Designing a minibinder for a Maricaulis GNAT acetyltransferase domain protein

The target, an acetyltransferase (GNAT) domain-containing protein from Maricaulis: MPPEMLSGEGGAIRLCEHLEPRAPTHVPTLRYAIEAAGQTVGEVRVRLGDSDDLKRHFGQIGYEVYPAYRGRGHASLACQLALTVMRDLGYGEAWITCNPENLASRRVCDKAGAELVEIIDIPVEHVMYEHGIRQKCRYRIVL

The starting binder, 65 residues long: SEEKLRNFFFMQGFSEEQIDEIMEAIEEIRRNPSSSSSRRKMARVRELLKGNGEALRVFMSAVQR

The two are predicted to dock like this:
């Protein structure tokens, strides 16, 4: 069972929703609220599975910090706590993707000890390409 | 396609109910881009997607197709 809450220095993540897929192409997703100083400051998601689409395009961990709370280390802590969730669920590694120009997310991956494996082009048939996303950095972390 | 777009929003962490709302908005805005109903749906979905720049980018692209 995924943990309901994990805490670290300066904040926590709390399970808000276990999103169940209703289509074969969806994956189960754990949605956690990022909490600091009594406030919800963003969310982090753990996408369960190891498909190519997940590891190359969407990533197994995604996070968003609300604009007012950015620049305070919340995404970095949330990412690290999400990696602990994945380890507890039996994953041997985690893949995180981000757009190459997203320097904040790349810094989060670096702080988590992730290795930048490659920068790939999005396939032309992918919905991301259709809507203007062209490249992804692929970061790997051994768990 | 609709299926690929639904999958994209699911992977961004939206519930099936939220995805239904997003897809309905896209459909209405494409059909009636200047109507008051479309403006209300645009504003509501932009609020739902605030803080998720990638989801907002894809939504804005989708309403113009």
């Amino acid at each position: 069972m995924p943990p309901e809450m994990l805490s670290g220095e300066g904040g926590a993540i709390r399970l808000c929703e276990h999103l169940e897929p209703r289509a074969p192409t969806h994956v189960p997703t754990l949605r956690y609220a990022i909490e600091a100083a009594g406030q919800t400051v963003g969310e982090v998601r753990v996408r369960l599975g190891d498909s190519d689409d997940l590891k190359r395009h969407f990533g197994q961990i995604g996070y968003e910090v609300y604009p007012a709370y950015r620049g305070r280390g919340h995404a970095s802590l949330a990412c690290q706590l999400a990696l602990t969730v994945m380890r507890d669920l039996g994953y041997g590694e985690a893949w995180i993707t981000c757009n190459p120009e997203n320097l904040a997310s790349r810094r989060v991956c670096d702080k988590a000890g992730a290795e930048l494996v490659e920068i790939i082009d999005i396939p032309v048939e992918h919905v991301m390409y259709e809507h203007g996303i062209r490249q992804k950095c692929r970061y790997r972390i051994v768990l | 396609s609709e299926e690929k777009l639904r999958n994209f929003f699911f992977m961004q962490g939206f519930s099936e109910e939220q995805i239904d709302e997003i897809m309905e908005a896209i459909e209405e805005i494409r059909r009636n881009p200047s109507s008051s109903s479309s403006r209300r749906k645009m504003a509501r979905v932009r609020e739902l997607l605030k803080g998720n720049g990638e989801a907002l980018r894809v939504f804005m692209s989708a309403v113009q197709r």

The binder's first helix lies across a largely hydrophobic surface that includes target L19, P21, V27, F58, V127 and M128. Its fourth helix meets target H131, G132, I133 and K136. The structures and binding effects here are all model predictions, so experiments could tell a different story.

1. Swapping G to N at position 53 and S to E at position 61, both in the binder's fourth helix, is predicted to diminish binding. N53 only grazes target R70. E61 still lies against target H131 but loses the serine's hydrogen bond to it, a plausible cost, though neither swap is tested alone. The starting design remains the running best.

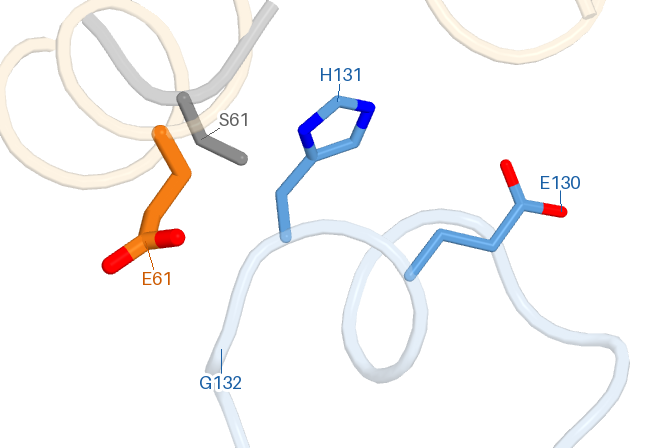
S to E at position 61 is shown with the old side chain in gray, the new one in orange, and target E130, H131 and G132 in blue. Only one of the repeated predictions is pictured each time, with dashes for its possible hydrogen bonds; the description keeps to bonds found in a majority of the models.

2. Changing N to V at position 7 and G to E at position 13 is predicted to be very harmful. In the running best, N7 rests against target T25 and H26, while loop residue G13 skims target L19, R31 and R45. The variant cannot be placed reliably, so its contacts offer no explanation. The loop may need glycine's small size or flexibility, but valine could also be responsible.

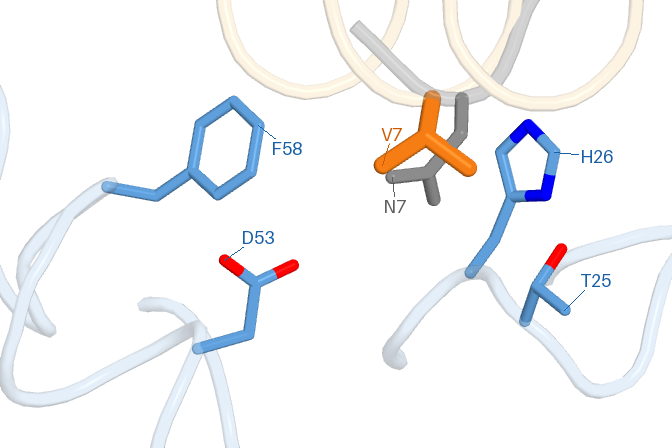
N to V at position 7, with target T25, H26, D53 and F58.

3. On its own, N to Y at position 7 is predicted to boost binding. The tyrosine keeps the contact with target H26, reaches target F58 and hydrogen bonds to target D53. A ring with a polar tip seems well suited to this mix of aromatic and acidic neighbours. Binder K4 also gains a salt bridge to target E130. This variant becomes the running best.

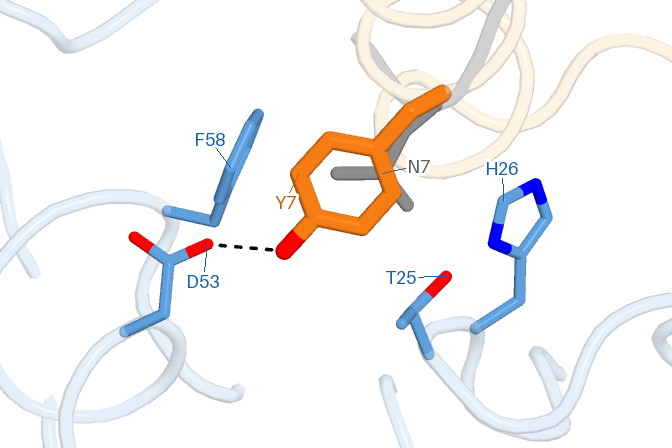
N to Y at position 7, with target T25, H26, D53 and F58.

4. An L to F swap at position 5, in the first helix, is predicted to be harmful. Both side chains lean on target H131, so the local contacts don't explain the drop. The larger ring may nudge the binder, since its E16 loses a salt bridge to target R22. Leucine stays.

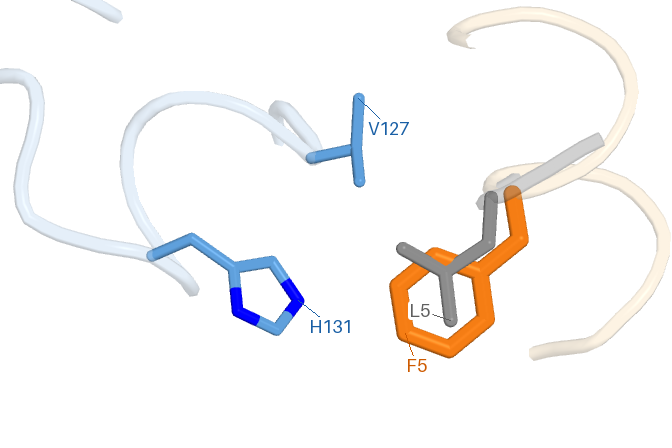
L to F at position 5, beside target V127 and H131.

5. Together, L to K at position 5 and F to D at position 8 are predicted to diminish binding sharply, and no trustworthy bound arrangement emerges. L5 normally covers target H131, and F8 nestles among target F58, V127 and M128. Burying charges there would probably be costly because they must shed water, though the damage cannot be divided between the swaps.

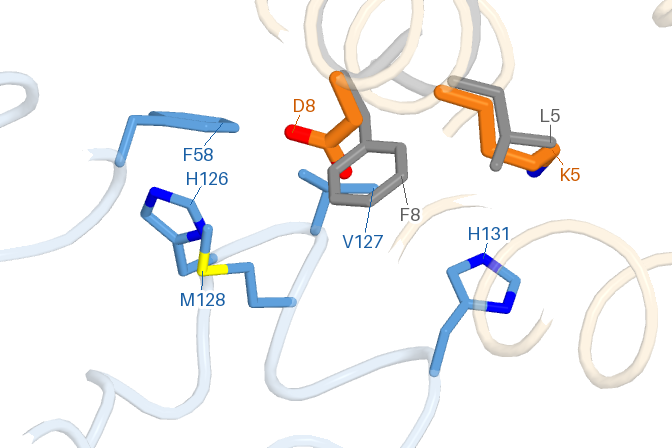
F to D at position 8 and L to K at position 5, laid onto the earlier design's pose, with target F58, H126, V127, M128 and H131.

6. The variant with G to Y at position 51 and R to Q at position 57 is predicted to be helpful. The loop glycine hardly reaches the target, whereas Y51 lies against target Y66 and P67, both natural partners for an aromatic ring. In the fourth helix, Q57 gives up the arginine's salt bridge to target E101 and hydrogen bonds to the backbone of target H131 instead of G132. The added ring contact may explain the gain, but neither swap is isolated. Both join the running best.

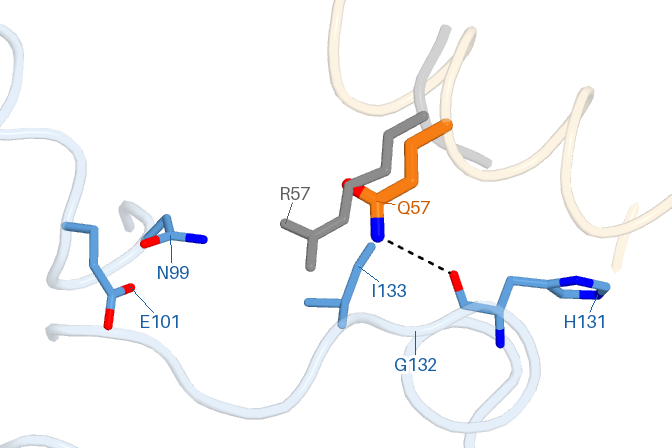
R to Q at position 57, with target N99, E101, H131, G132 and I133.

7. Combining M to I at position 11 with S to A at position 15 is predicted to diminish binding. Position 15, in a loop, is marginal to the interface either way. I11 keeps the backbone hydrogen bond to target R47 and the contact with target F58, but its side chain trades target V27 for R47 and L54. The links from binder K4 to target E130 and from binder Y7 to target D53 disappear, suggesting a disturbed first helix. Neither swap is kept.

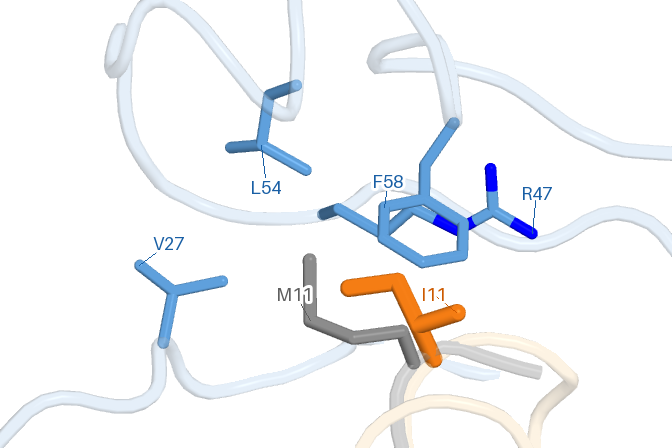
M to I at position 11, among target V27, R47, L54 and F58.

8. With Y to F at position 7 and A to R at position 62, the predicted effect is very harmful. F7 still meets target H26 and F58 but has no hydroxyl to offer target D53. R62 reaches further than alanine, lying against target H131 and pairing with target E130, while binder L5 and K4 lose their respective contacts with those residues. The missing hydrogen bond, competition from the arginine, or both could be to blame.

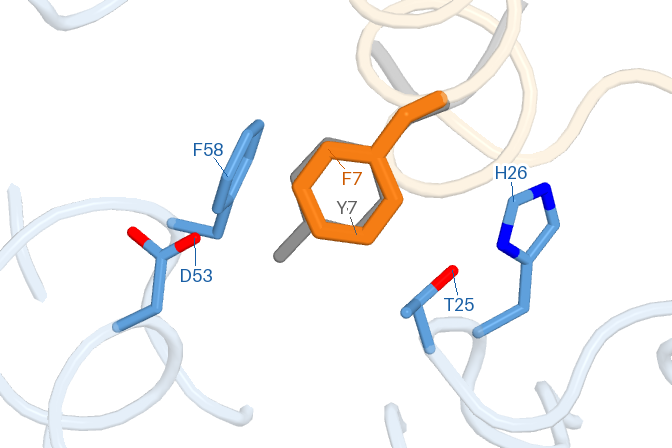
Y to F at position 7, with target T25, H26, D53 and F58.

9. Swapping M to L at position 11 and E to D at position 16 is predicted to be harmless, with no real gain. L11 keeps the backbone hydrogen bond to target R47 and touches target R47, L54 and F58. In the second helix, D16 replaces a salt bridge to target R22 with a hydrogen bond to its backbone, and binder E17 takes over the bridge. These exchanges appear to balance, and the running best is unchanged.

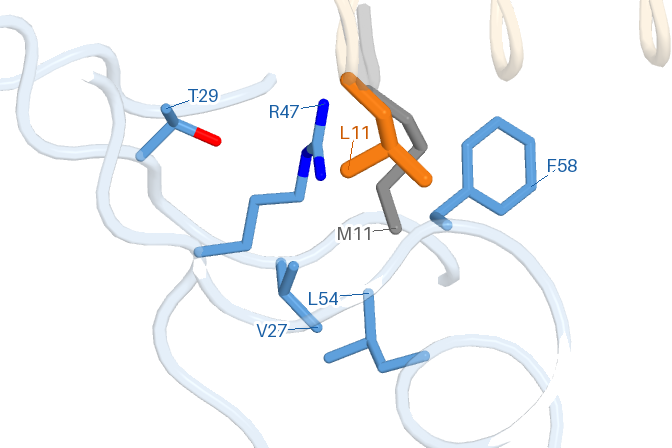
M to L at position 11, with target V27, T29, R47, L54 and F58.

10. Reversing a charge, R to E at position 6, is predicted to be neutral. It removes a positive charge near target R22, but the glutamate finds no lasting partner. That repulsion presumably costs little, and R6 stays.

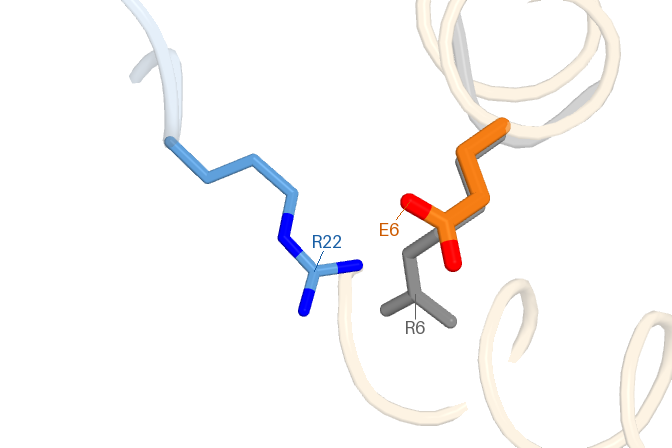
R to E at position 6, with target R22.

11. A Y to F swap at position 51 is predicted to leave binding about the same. Either ring lies against target Y66 and P67, which suggests the hydroxyl adds little here. The running best keeps tyrosine.

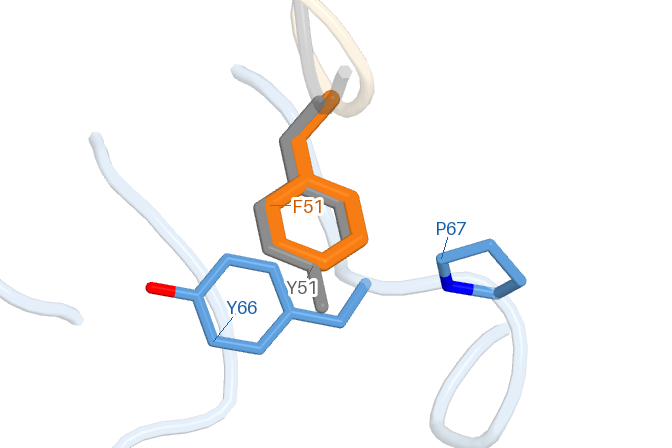
Y to F at position 51, beside target Y66 and P67.

12. Pairing L to K at position 5 with Y to D at position 51 is predicted to diminish binding greatly. K5 only brushes target H131, which leucine covers, and binder K4 loses its salt bridge to target E130. D51 retains target Y66 but loses P67. Each swap puts a charge where a nonpolar surface meets the target, so either could contribute.

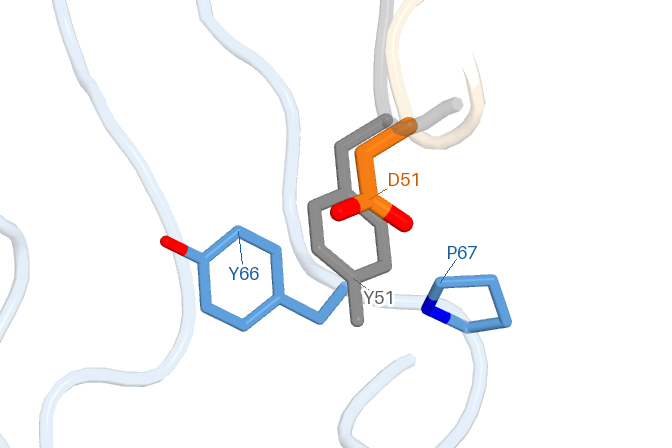
Y to D at position 51, beside target Y66 and P67.

13. The variant carrying F to H at position 10 and M to L at position 11 is predicted to be harmless but no better. H10 preserves the ring contacts with target L19, P21 and H26, drops target E20, and adds a hydrogen bond to the backbone of target V27. L11 again trades target V27 for R47 and L54. A polar ring seems acceptable at position 10, though neither swap is carried forward.

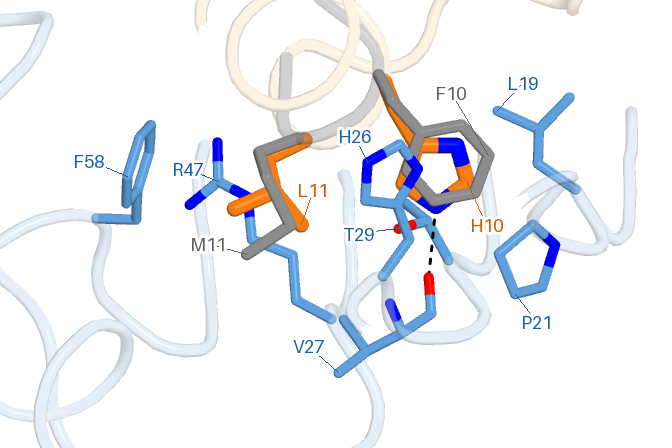
F to H at position 10 and M to L at position 11, with target L19, P21, H26, V27, R47 and F58.

14. Changing F to Y at position 10 and E to D at position 54 is predicted to boost binding. Y10 sits among target L19, P21, H26 and V27 and, unlike phenylalanine, hydrogen bonds to the backbones of L19 and V27. The shorter D54 keeps glutamate's contact with target I133 and salt bridge to target K136, and adds a hydrogen bond to target N99. Either set of new bonds could account for the gain. Both swaps enter the running best.

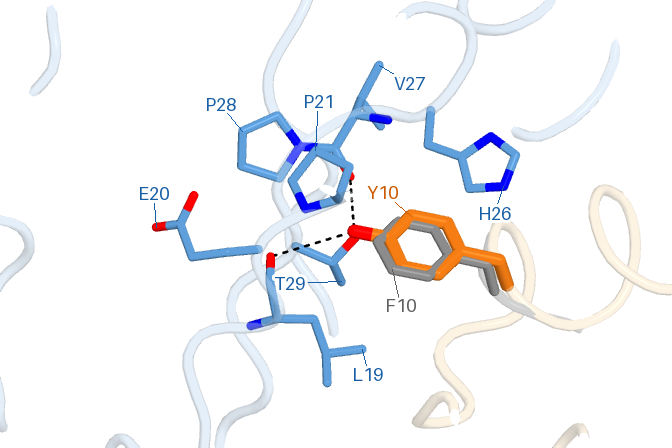
F to Y at position 10, with target L19, E20, P21, H26 and V27.

15. Made alone, M to I at position 11 is predicted to be very harmful. Isoleucine leaves target V27 and touches target R47, L54 and F58, just as the tolerated leucine does, so the contacts don't explain the loss. Shape might: isoleucine branches right beside the backbone and may fit this helical position poorly. Methionine stays.

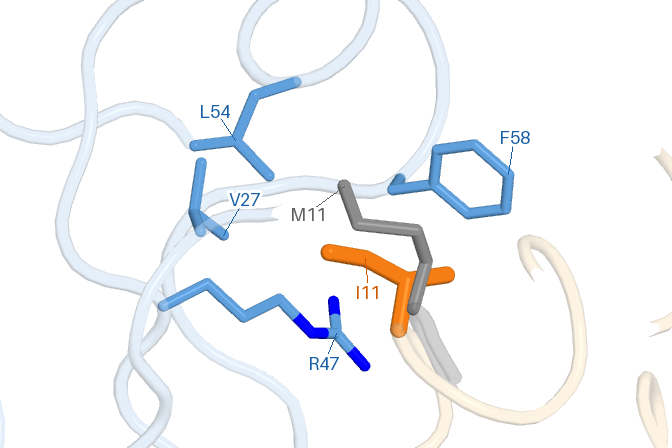
M to I at position 11, with target V27, R47, L54 and F58.

16. On the current running best, R to E at position 6 is predicted to make no real difference. Neither side chain engages the target consistently, which fits a position outside the working interface. The swap is not kept.

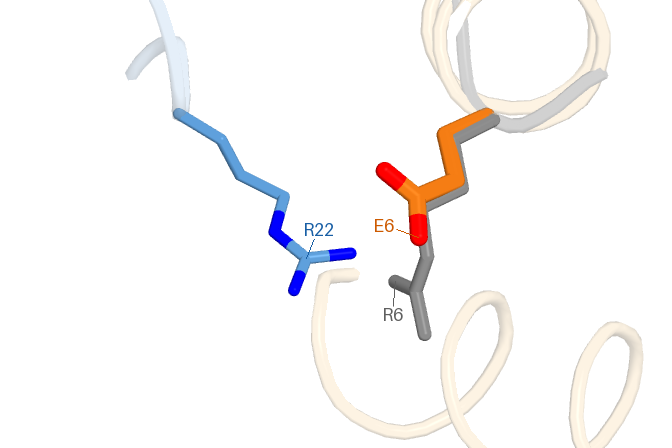
R to E at position 6, shown with target R22.

17. Swapping Q to Y at position 18 and D to S at position 54 is predicted to be harmful. In the second helix, Q18 only skims target R31, and Y18 has no stable partner. S54 loses the aspartate's hold on target N99, I133 and K136, which looks the likelier cause, although the swaps are not separated. Both are discarded.

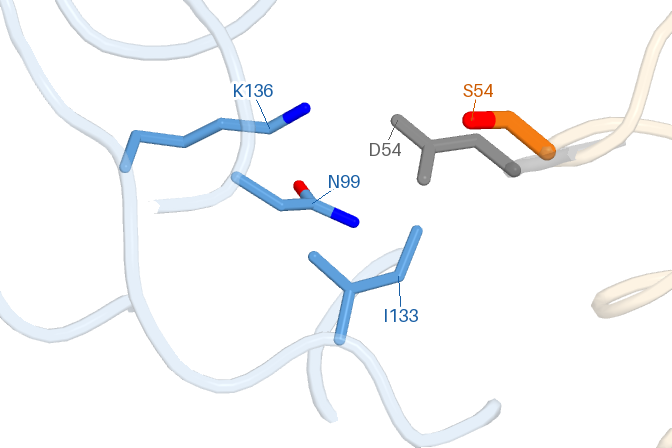
D to S at position 54, with target N99, I133 and K136.

The overall best is variant 14, which is predicted to bind far better than the start. It carries N to Y at position 7, F to Y at position 10, G to Y at position 51, E to D at position 54 and R to Q at position 57, and its interface is modelled with confidence.

Its sequence: SEEKLRYFFYMQGFSEEQIDEIMEAIEEIRRNPSSSSSRRKMARVRELLKYNGDALQVFMSAVQR

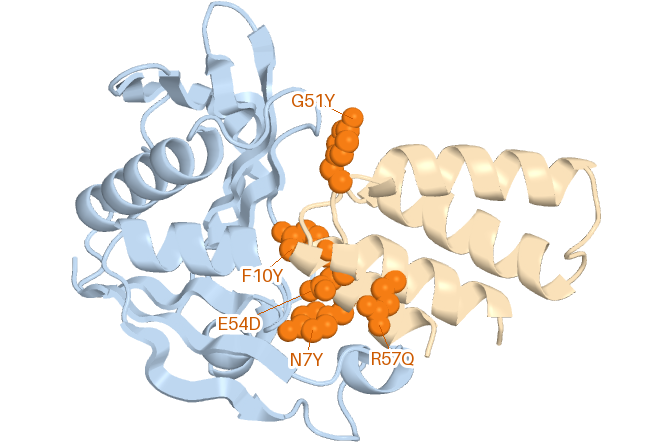
The whole final complex, with the target in pale blue, the binder in pale orange and the side chains that differ from the start as orange spheres.

For this target, the predictions favor a first helix with a hydrophobic, aromatic face. That means leucine at binder position 5 against target H131, phenylalanine at 8 among target F58, V127 and M128, and methionine or leucine at 11. Tyrosines suit binder positions 7 and 10, where a ring can cover the surface while hydrogen bonding to target D53 or to the backbone of target L19 and V27, respectively. Binder position 6 accepts either charge.

Elsewhere on the binder, they favor an aromatic ring at 51 against target Y66 and P67, an acid at 54 facing target K136 (aspartate also reaches target N99), and a serine at 61 that hydrogen bonds to target H131. The clearest things to avoid are isoleucine at 11 and phenylalanine at 5, each predicted to be harmful alone. With less certainty, since the swaps come in pairs, the predictions also argue against charges at 5, 8, 13, 51, 61 and 62, valine or phenylalanine at 7, and losing the acid at 54.